# Mutating a nanobody against an ArsR family regulator

The binder covered a mostly helical face of an ArsR family transcriptional regulator from Gammaproteobacteria, along with a neighbouring stretch of strand and loop. All structures and outcomes here came from computation, with no experiments behind them.

Target sequence: MIEVQMNKDTATKVFESLSSGIRLDVWRLLVKAGLEGMVAGQLASELDIAPNTLSFHLKAMLHAGLISVEQEGRFLRYRGNIPLMLELIGYLTEECCSGHPEQCLDMRGTANCAPEVLPPLTSCNKEGCSS

Starting nanobody: QVQLQESGGGLVQPGGSLRLSCAASGRTFSYFVASWFRQAPGKEREFVAVANLKDGSTFYADSVQGRFTVSRDDAKNTVYLQMNSLKPEDTAVYYCAIDALDDDGEWLEYWGQGTQVTVSS

Backbone model:
Amino acid sequence: MIEVQMNKDTATKVFESLSSGIRLDVWRLLVKAGLEGMVAGQLASELDIAPNTLSFHLKAMLHAGLISVEQEGRFLRYRGNIPLMLELIGYLTEECCSGHPEQCLDMRGTANCAPEVLPPLTSCNKEGCSS
Amino acid sequence: QVQLQESGGGLVQPGGSLRLSCAASGRTFSYFVASWFRQAPGKEREFVAVANLKDGSTFYADSVQGRFTVSRDDAKNTVYLQMNSLKPEDTAVYYCAIDALDDDGEWLEYWGQGTQVTVSS
């Protein structure tokens, strides 16, 4: 069983990787592609980016764990690591609002995404909390 | 077709150094990125280093930053990985990979067969 434990070091790697417009664009395309992912040539075409520049960025994103790659013959198919991103969001919002997570509910409504893709609030003031 | 051959692996003591070579031969395509990966027994292949062959930029995994250096010799069509301050954790089969465009403009990645690096006392 693979457990991704988000911590400061992992989060820092992710932020460093996403601190590039190119890598952010790659991430968004791979999220849009979902489980199917995209081959490197498709990514280069969609982004209109020179292959040497894109390949360099893809390798850096592999190191950060943001993406994965599957070899299909001599082609490489890349996929976004969506579970890692969800864990990061949970890490960033952990214990929000000084232990008053209801204050975050309004802000979550502005995220323009389904509540099911947002991590559950980890702060709990009732019996029997579970993750 | 492109063939990659790694060399320079071997047994070395902790703190030692090795230089790996990756020589490309065969049909010449537009090579634009060279990468190094490694795979320890029972583990997945992991990224080590990448070099952009057009502009010279490099990027390294955190575990090797400051200890490993990628370089190249364009005249020999060869990429190197200089590995210093080696640790037992660096023990693995090391692979080079080269990204290239073929005659039809397809983005392909070629891999070598690997060279063993063993760091032990």

Numbering runs sequentially along each chain, with no antibody scheme. Mutations always refer to the binder, and both chains have an Asn52.

## Candidate 1

In p.Lys54His + p.Glu109Ser, CDR2's Lys54 had touched target Asn52, while CDR3's Glu109 had paired with target Lys59. The ranking was essentially unchanged, so the starting design stayed. Ser109 lost the salt bridge but kept a backbone hydrogen bond to target Arg74, suggesting the charge was dispensable.

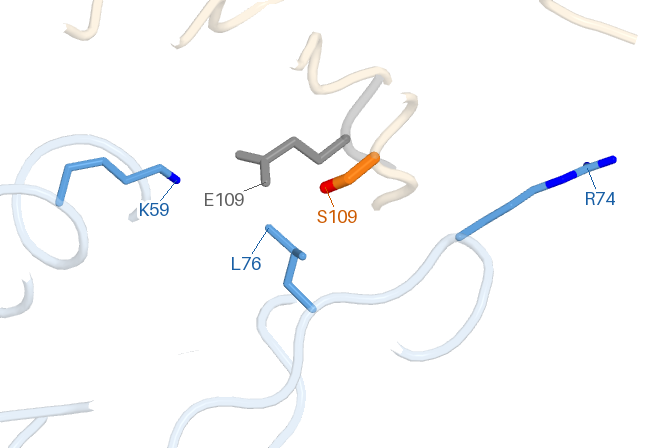
Position 109 (p.Glu109Ser) by target Lys59, Arg74 and Leu76, with the old side chain gray, the new one orange and target residues blue. Only one of the repeated predictions is pictured each time, with dashes for its possible hydrogen bonds; the text counts only contacts that most of the models share.

## Candidate 2

Next came p.Val50Gln + p.Asn52Lys + p.Leu108Phe. In CDR2, Val50 had rested on target Phe56 and Lys59, and Asn52 on target Asn52 and Phe56; CDR3's Leu108 had met target Arg74 and Phe75. The predicted loss was large. No reliable binding mode emerged, perhaps because longer side chains crowded CDR2.

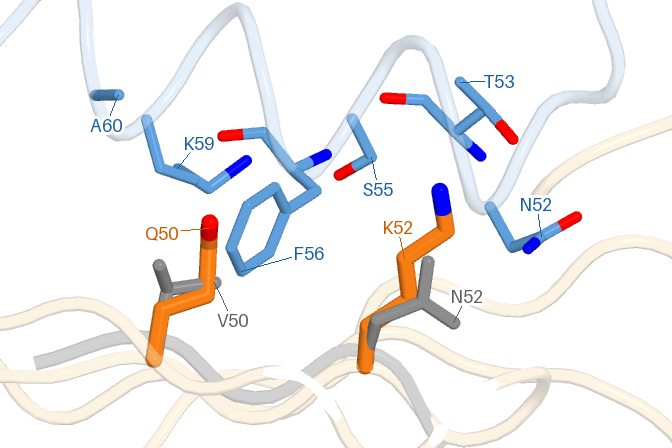
An overlay of p.Asn52Lys + p.Val50Gln on the earlier pose, near target Asn52, Phe56 and Lys59.

## Candidate 3

Both residues replaced in p.Asn52Tyr + p.Ser57Ile had contacted target Phe56 from CDR2, with Asn52 also hydrogen-bonding to target Asn52. This ranked far worse. The complex could not be placed with confidence; the added bulk may not have fitted.

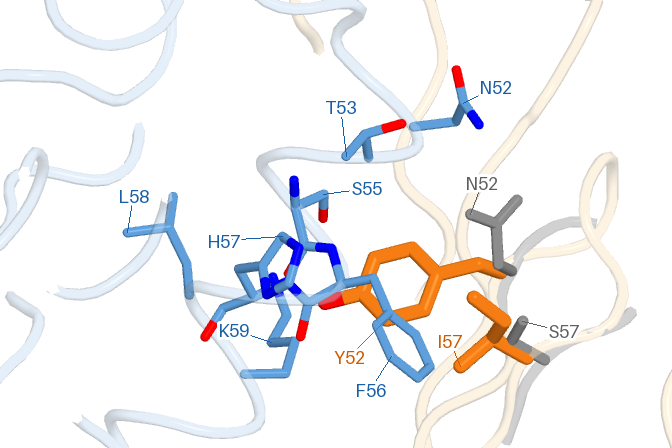
An overlay of p.Asn52Tyr + p.Ser57Ile on the earlier pose, around target Asn52 and Phe56.

## Candidate 4

The pair p.Leu101Ser + p.Leu108Ile altered CDR3 leucines that had touched target Pro51 and target Arg74 and Phe75, respectively. The modelled interface held level, and neither mutation was kept. Ser101 made no lasting contact and Ile108 only grazed target Arg74, so both leucines seemed peripheral.

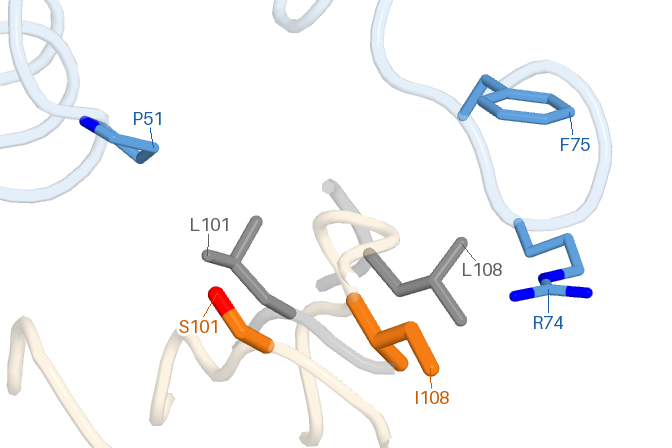
The mutations p.Leu108Ile + p.Leu101Ser beside target Pro51, Arg74 and Phe75.

## Candidate 5

In p.Phe32Tyr + p.Leu101Arg + p.Trp107Glu, CDR1's Phe32 had covered target Pro51, Asn52 and Ser55. Leu101 had shared Pro51 with CDR3's Trp107, which also spanned target Ala40, Gly41, Ala44, Leu54 and Ser55. The modelled interface deteriorated sharply, leaving no dependable pose. Putting charges against a largely nonpolar patch was a plausible cause.

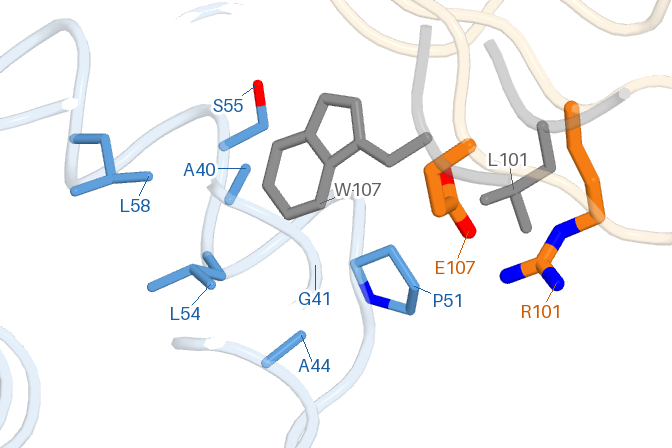
The mutations p.Trp107Glu + p.Leu101Arg near target Ala40, Pro51 and Leu54.

## Candidate 6

The CDR1 pair p.Phe32Leu + p.Ser35Thr replaced the ring lying on target Pro51, Asn52 and Ser55, and a serine grazing target Lys59. The modelled interface improved, making this the best design so far. Leu32 kept that packing, and its backbone and Tyr31's now hydrogen-bonded to target Asn52, although binder Asn52 lost its own bond there. With Thr35 still marginal, the smaller leucine may have let the loop settle closer.

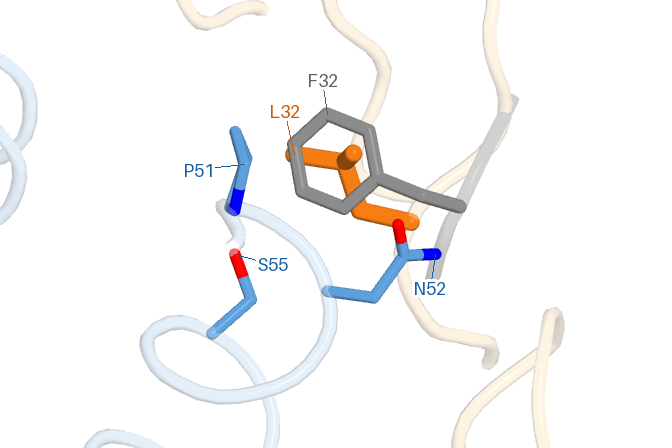
The mutation p.Phe32Leu against target Pro51, Asn52 and Ser55.

## Candidate 7

With p.Leu32Thr + p.Val50Leu, the changes fell on the new leucine over target Pro51, Asn52 and Ser55, and the valine on target Phe56 and Lys59. The modelled interaction became much weaker. Leu50 additionally reached target Ala60, but Thr32 merely touched target Asn52, without the backbone bond. Lost CDR1 packing or CDR2 crowding could explain it.

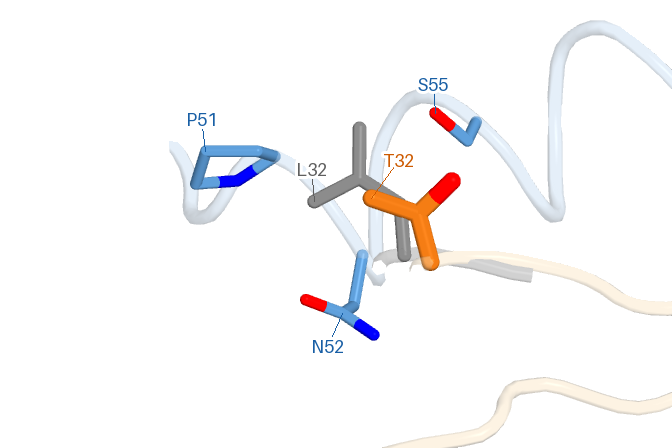
The mutation p.Leu32Thr near target Pro51, Asn52 and Ser55.

## Candidate 8

In p.Val50Tyr + p.Glu106Asp, Val50 had sat on target Phe56 and Lys59, and CDR3's Glu106 on target Arg74 and Phe75. A large predicted loss followed. Tyr50 hydrogen-bonded to target Ala60's backbone and Asp106 formed a salt bridge with target Arg74, but binder Phe59 lost target Phe56 and Ala60. The tyrosine probably displaced its neighbour.

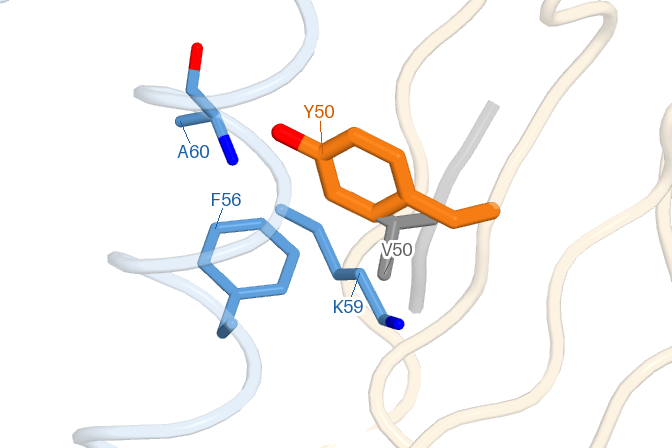
The mutation p.Val50Tyr among target Phe56, Lys59 and Ala60.

## Candidate 9

The pair p.Asn52His + p.Ser57Ile changed CDR2 residues resting on target Phe56, with Asn52 also touching target Asn52. It ranked much worse. His52 hydrogen-bonded to target Asn52 and Thr53, and Ile57 kept Phe56, but binder Leu32 lost target Pro51 and Asn52. The new bonds apparently came at CDR1's expense.

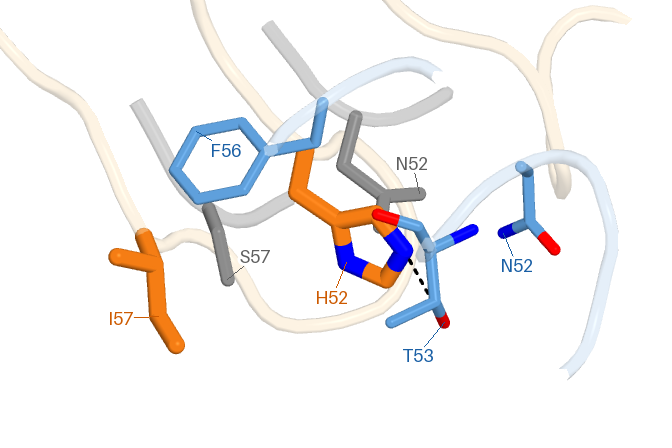
The mutations p.Asn52His + p.Ser57Ile beside target Asn52, Thr53 and Phe56.

## Candidate 10

Before p.Asn52Pro + p.Asp99Ile + p.Leu101Ile, binder Asn52 had touched target Asn52 and Phe56, CDR3's Asp99 had paired with target Lys59, and Leu101 had met target Pro51. The modelled interface deteriorated badly, with no trustworthy placement. Proline may have distorted CDR2, though the three effects could not be separated.

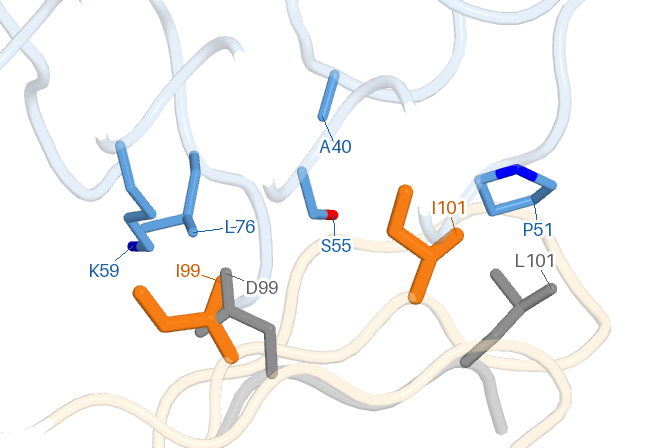
An overlay of p.Leu101Ile + p.Asp99Ile on the earlier pose, near target Pro51, Ser55 and Lys59.

## Candidate 11

In p.Leu53Ile + p.Glu106Asp, CDR2's Leu53 had only brushed target Asn52, while Glu106 had lain on target Arg74 and Phe75. There was no appreciable predicted change, and the pair was dropped. Ile53 stayed marginal, and Asp106 again paired with target Arg74 without evident benefit. That pointed to Tyr50 as the problem in candidate 8.

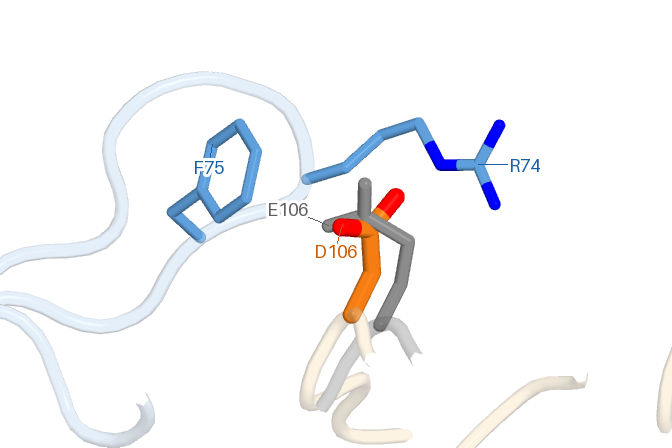
The mutation p.Glu106Asp beside target Arg74 and Phe75.

## Candidate 12

The set p.Leu32Gln + p.Val50Phe + p.Trp107Met replaced residues covering, respectively, target Pro51, Asn52 and Ser55; Phe56 and Lys59; and the patch around Ala40 and Leu54. The modelled interaction weakened greatly. Phe50 gained contacts, but Met107 kept only target Pro51, Gln32 only target Asn52, and binder Tyr31 lost its backbone bond. Reduced nonpolar coverage probably contributed.

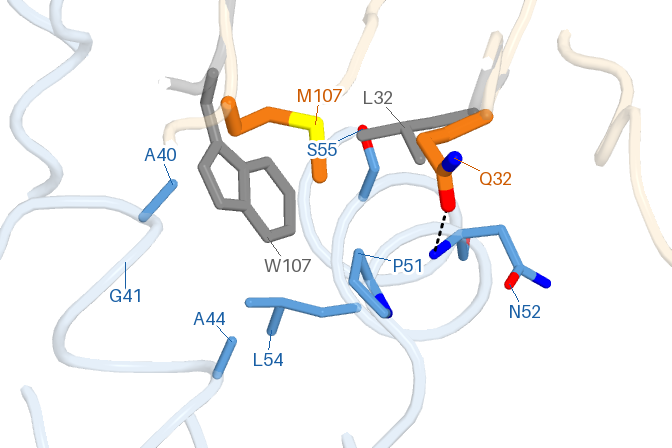
The mutations p.Trp107Met + p.Leu32Gln near target Ala40, Pro51, Asn52 and Leu54.

## Candidate 13

In p.Tyr31Val + p.Asn52Arg + p.Phe59Asp, binder Tyr31 and Asn52 had both contacted target Asn52, while CDR2's Phe59 had covered target Phe56, Ala60 and His63. The candidate ranked far worse and yielded no credible pose. Arginine may have been too long, and aspartate could hardly replace aromatic packing.

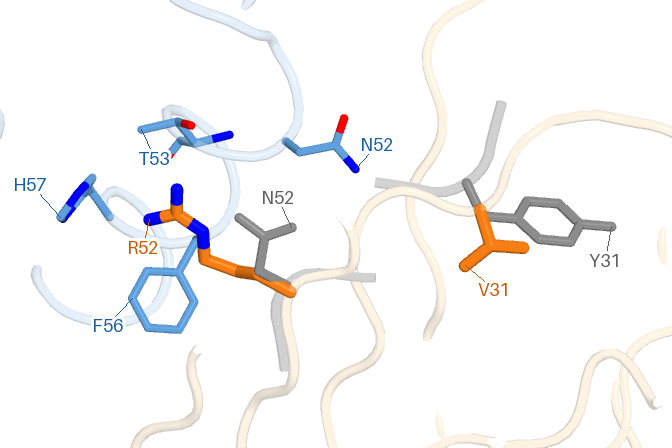
An overlay of p.Asn52Arg + p.Tyr31Val on the earlier pose, near target Asn52, Thr53 and Phe56.

## Candidate 14

The CDR3 pair p.Asp99Val + p.Glu106Trp removed acids that had paired with target Lys59 and lain against target Arg74 and Phe75, respectively. The result was a predicted gain, and this became the best design so far. Val99 made only glancing contacts, while Trp106 lay on target Arg74 and Phe75. An indole suits both arginine and aromatic neighbours, which may have outweighed the lost salt bridge.

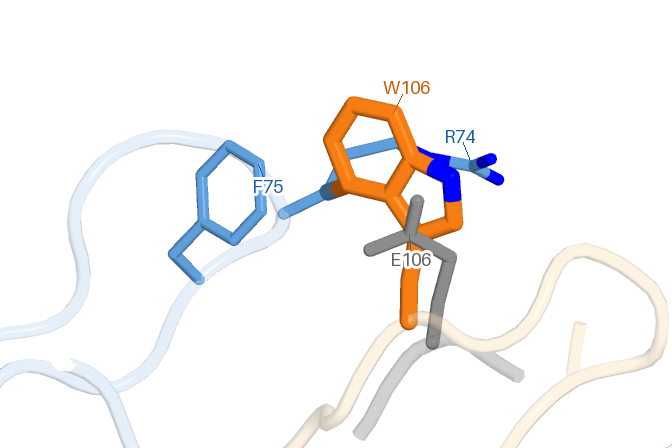
The mutation p.Glu106Trp against target Arg74 and Phe75.

## Candidate 15

In p.Leu32Val + p.Phe59Tyr, Leu32 had touched target Pro51 and Asn52, and Phe59 target Phe56 and His63. The modelled interface deteriorated markedly. Both replacements kept those contacts, and Tyr59 added target Ala60. Binder Tyr31 lost its backbone bond to target Asn52, but the contacts otherwise did little to explain so large a drop.

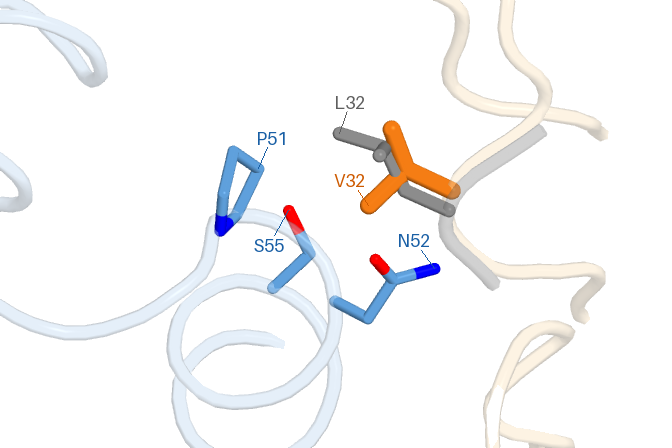
The mutation p.Leu32Val near target Pro51, Asn52 and Ser55.

## Candidate 16

The set p.Leu32Pro + p.Asn52Thr + p.Ser57Asn altered residues that together had covered target Pro51, Asn52 and Phe56. The predicted loss was severe, and the binder's position became uncertain. Proline lacks a backbone NH and may have disrupted CDR1's hydrogen bonding, though CDR2 changed too.

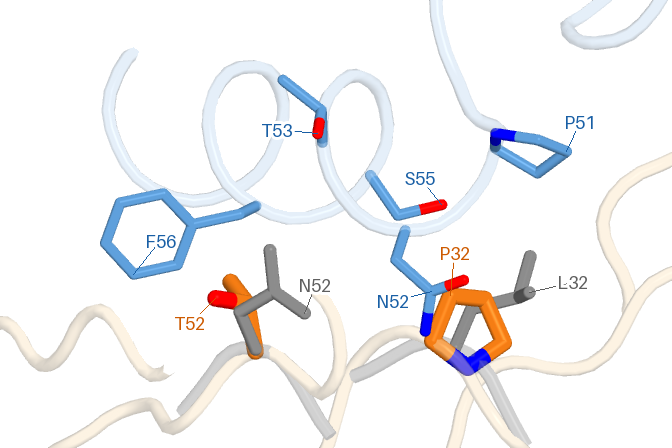
An overlay of p.Leu32Pro + p.Asn52Thr on the earlier pose, around target Pro51, Asn52 and Phe56.

## Candidate 17

Both residues in p.Leu32Ile + p.Asn52Leu had touched target Asn52, with Leu32 also on target Pro51 and binder Asn52 on target Phe56. The ranking fell steeply, and no convincing complex formed. Since sizes barely changed, precise shape or polarity probably mattered here.

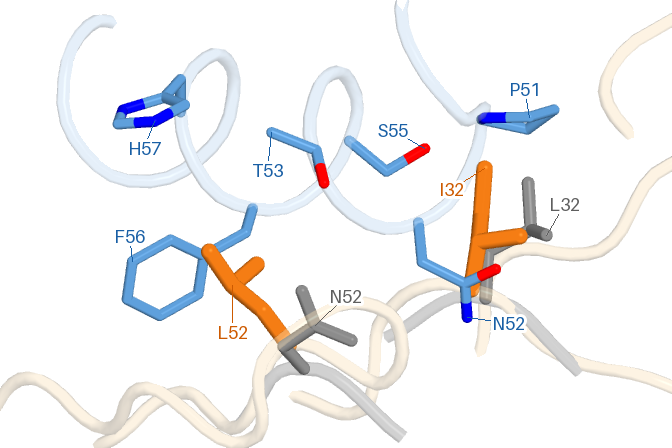
An overlay of p.Leu32Ile + p.Asn52Leu on the earlier pose, around target Pro51, Asn52 and Phe56.

## Candidate 18

In p.Val33Ser + p.Thr35Ser + p.Val99Asp, CDR1's Val33 had rested on target Ser55, Phe56 and Lys59, while Thr35 and Val99, both reverting to their starting residues, had made only glancing contacts. The modelled interaction got stronger, and the mutations were kept. Ser33 and Asp99 hydrogen-bonded to target Ser55, Asp99 regained its salt bridge with target Lys59, and framework Phe37 and Phe47 added packing. Satisfying those polar target groups probably helped.

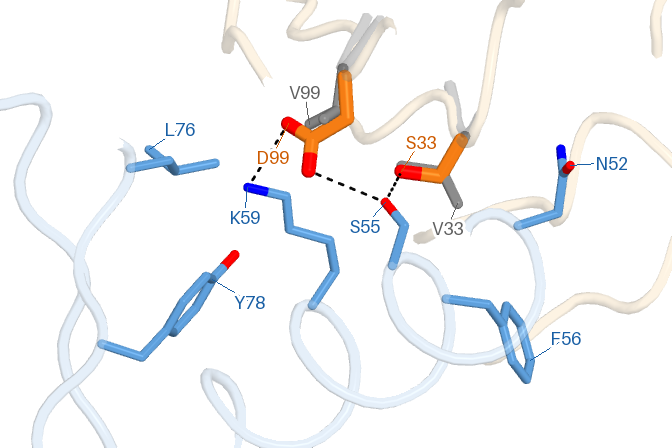
The mutations p.Val33Ser + p.Val99Asp near target Ser55, Phe56 and Lys59.

## What this target wants from a binder

Candidate 18 was the best overall. It carried p.Phe32Leu + p.Val33Ser + p.Glu106Trp relative to the start, ranked far better, and had a confidently predicted interface.

Final sequence: QVQLQESGGGLVQPGGSLRLSCAASGRTFSYLSASWFRQAPGKEREFVAVANLKDGSTFYADSVQGRFTVSRDDAKNTVYLQMNSLKPEDTAVYYCAIDALDDDGWWLEYWGQGTQVTVSS

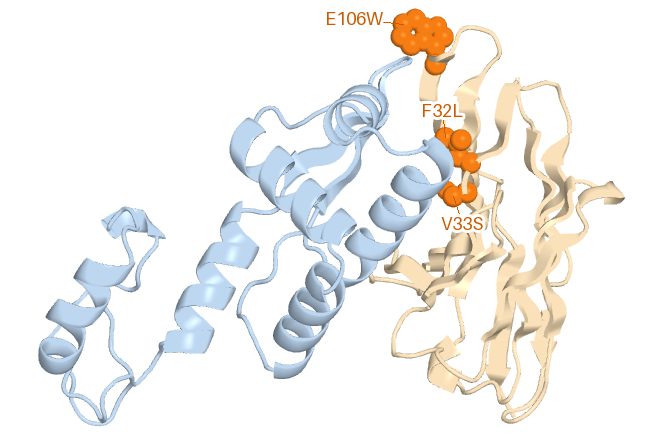
The final complex, with the target pale blue, the binder pale orange and side chains that differ from the start as orange spheres.

The predictions favored leucine at binder position 32 over target Pro51, with the CDR1 backbone bonded to target Asn52. Polar Ser33 and acidic Asp99 suited target Ser55 and Lys59. Aromatics suited the broader surfaces: Trp107 by target Ala40, Pro51 and Leu54, Trp106 on target Arg74 and Phe75, and Phe59 on target Phe56, Ala60 and His63.

They also favored keeping the compact Val50 and Asn52 against target Phe56. Every candidate that changed either, or replaced Leu32 or Trp107, ranked far worse, although always with other mutations present. Binder positions 53, 54, 101, 108 and 109 tolerated some change. What the predictions argued against was adding bulk or hydrogen bonds at the cost of the fit around target Asn52 and Phe56.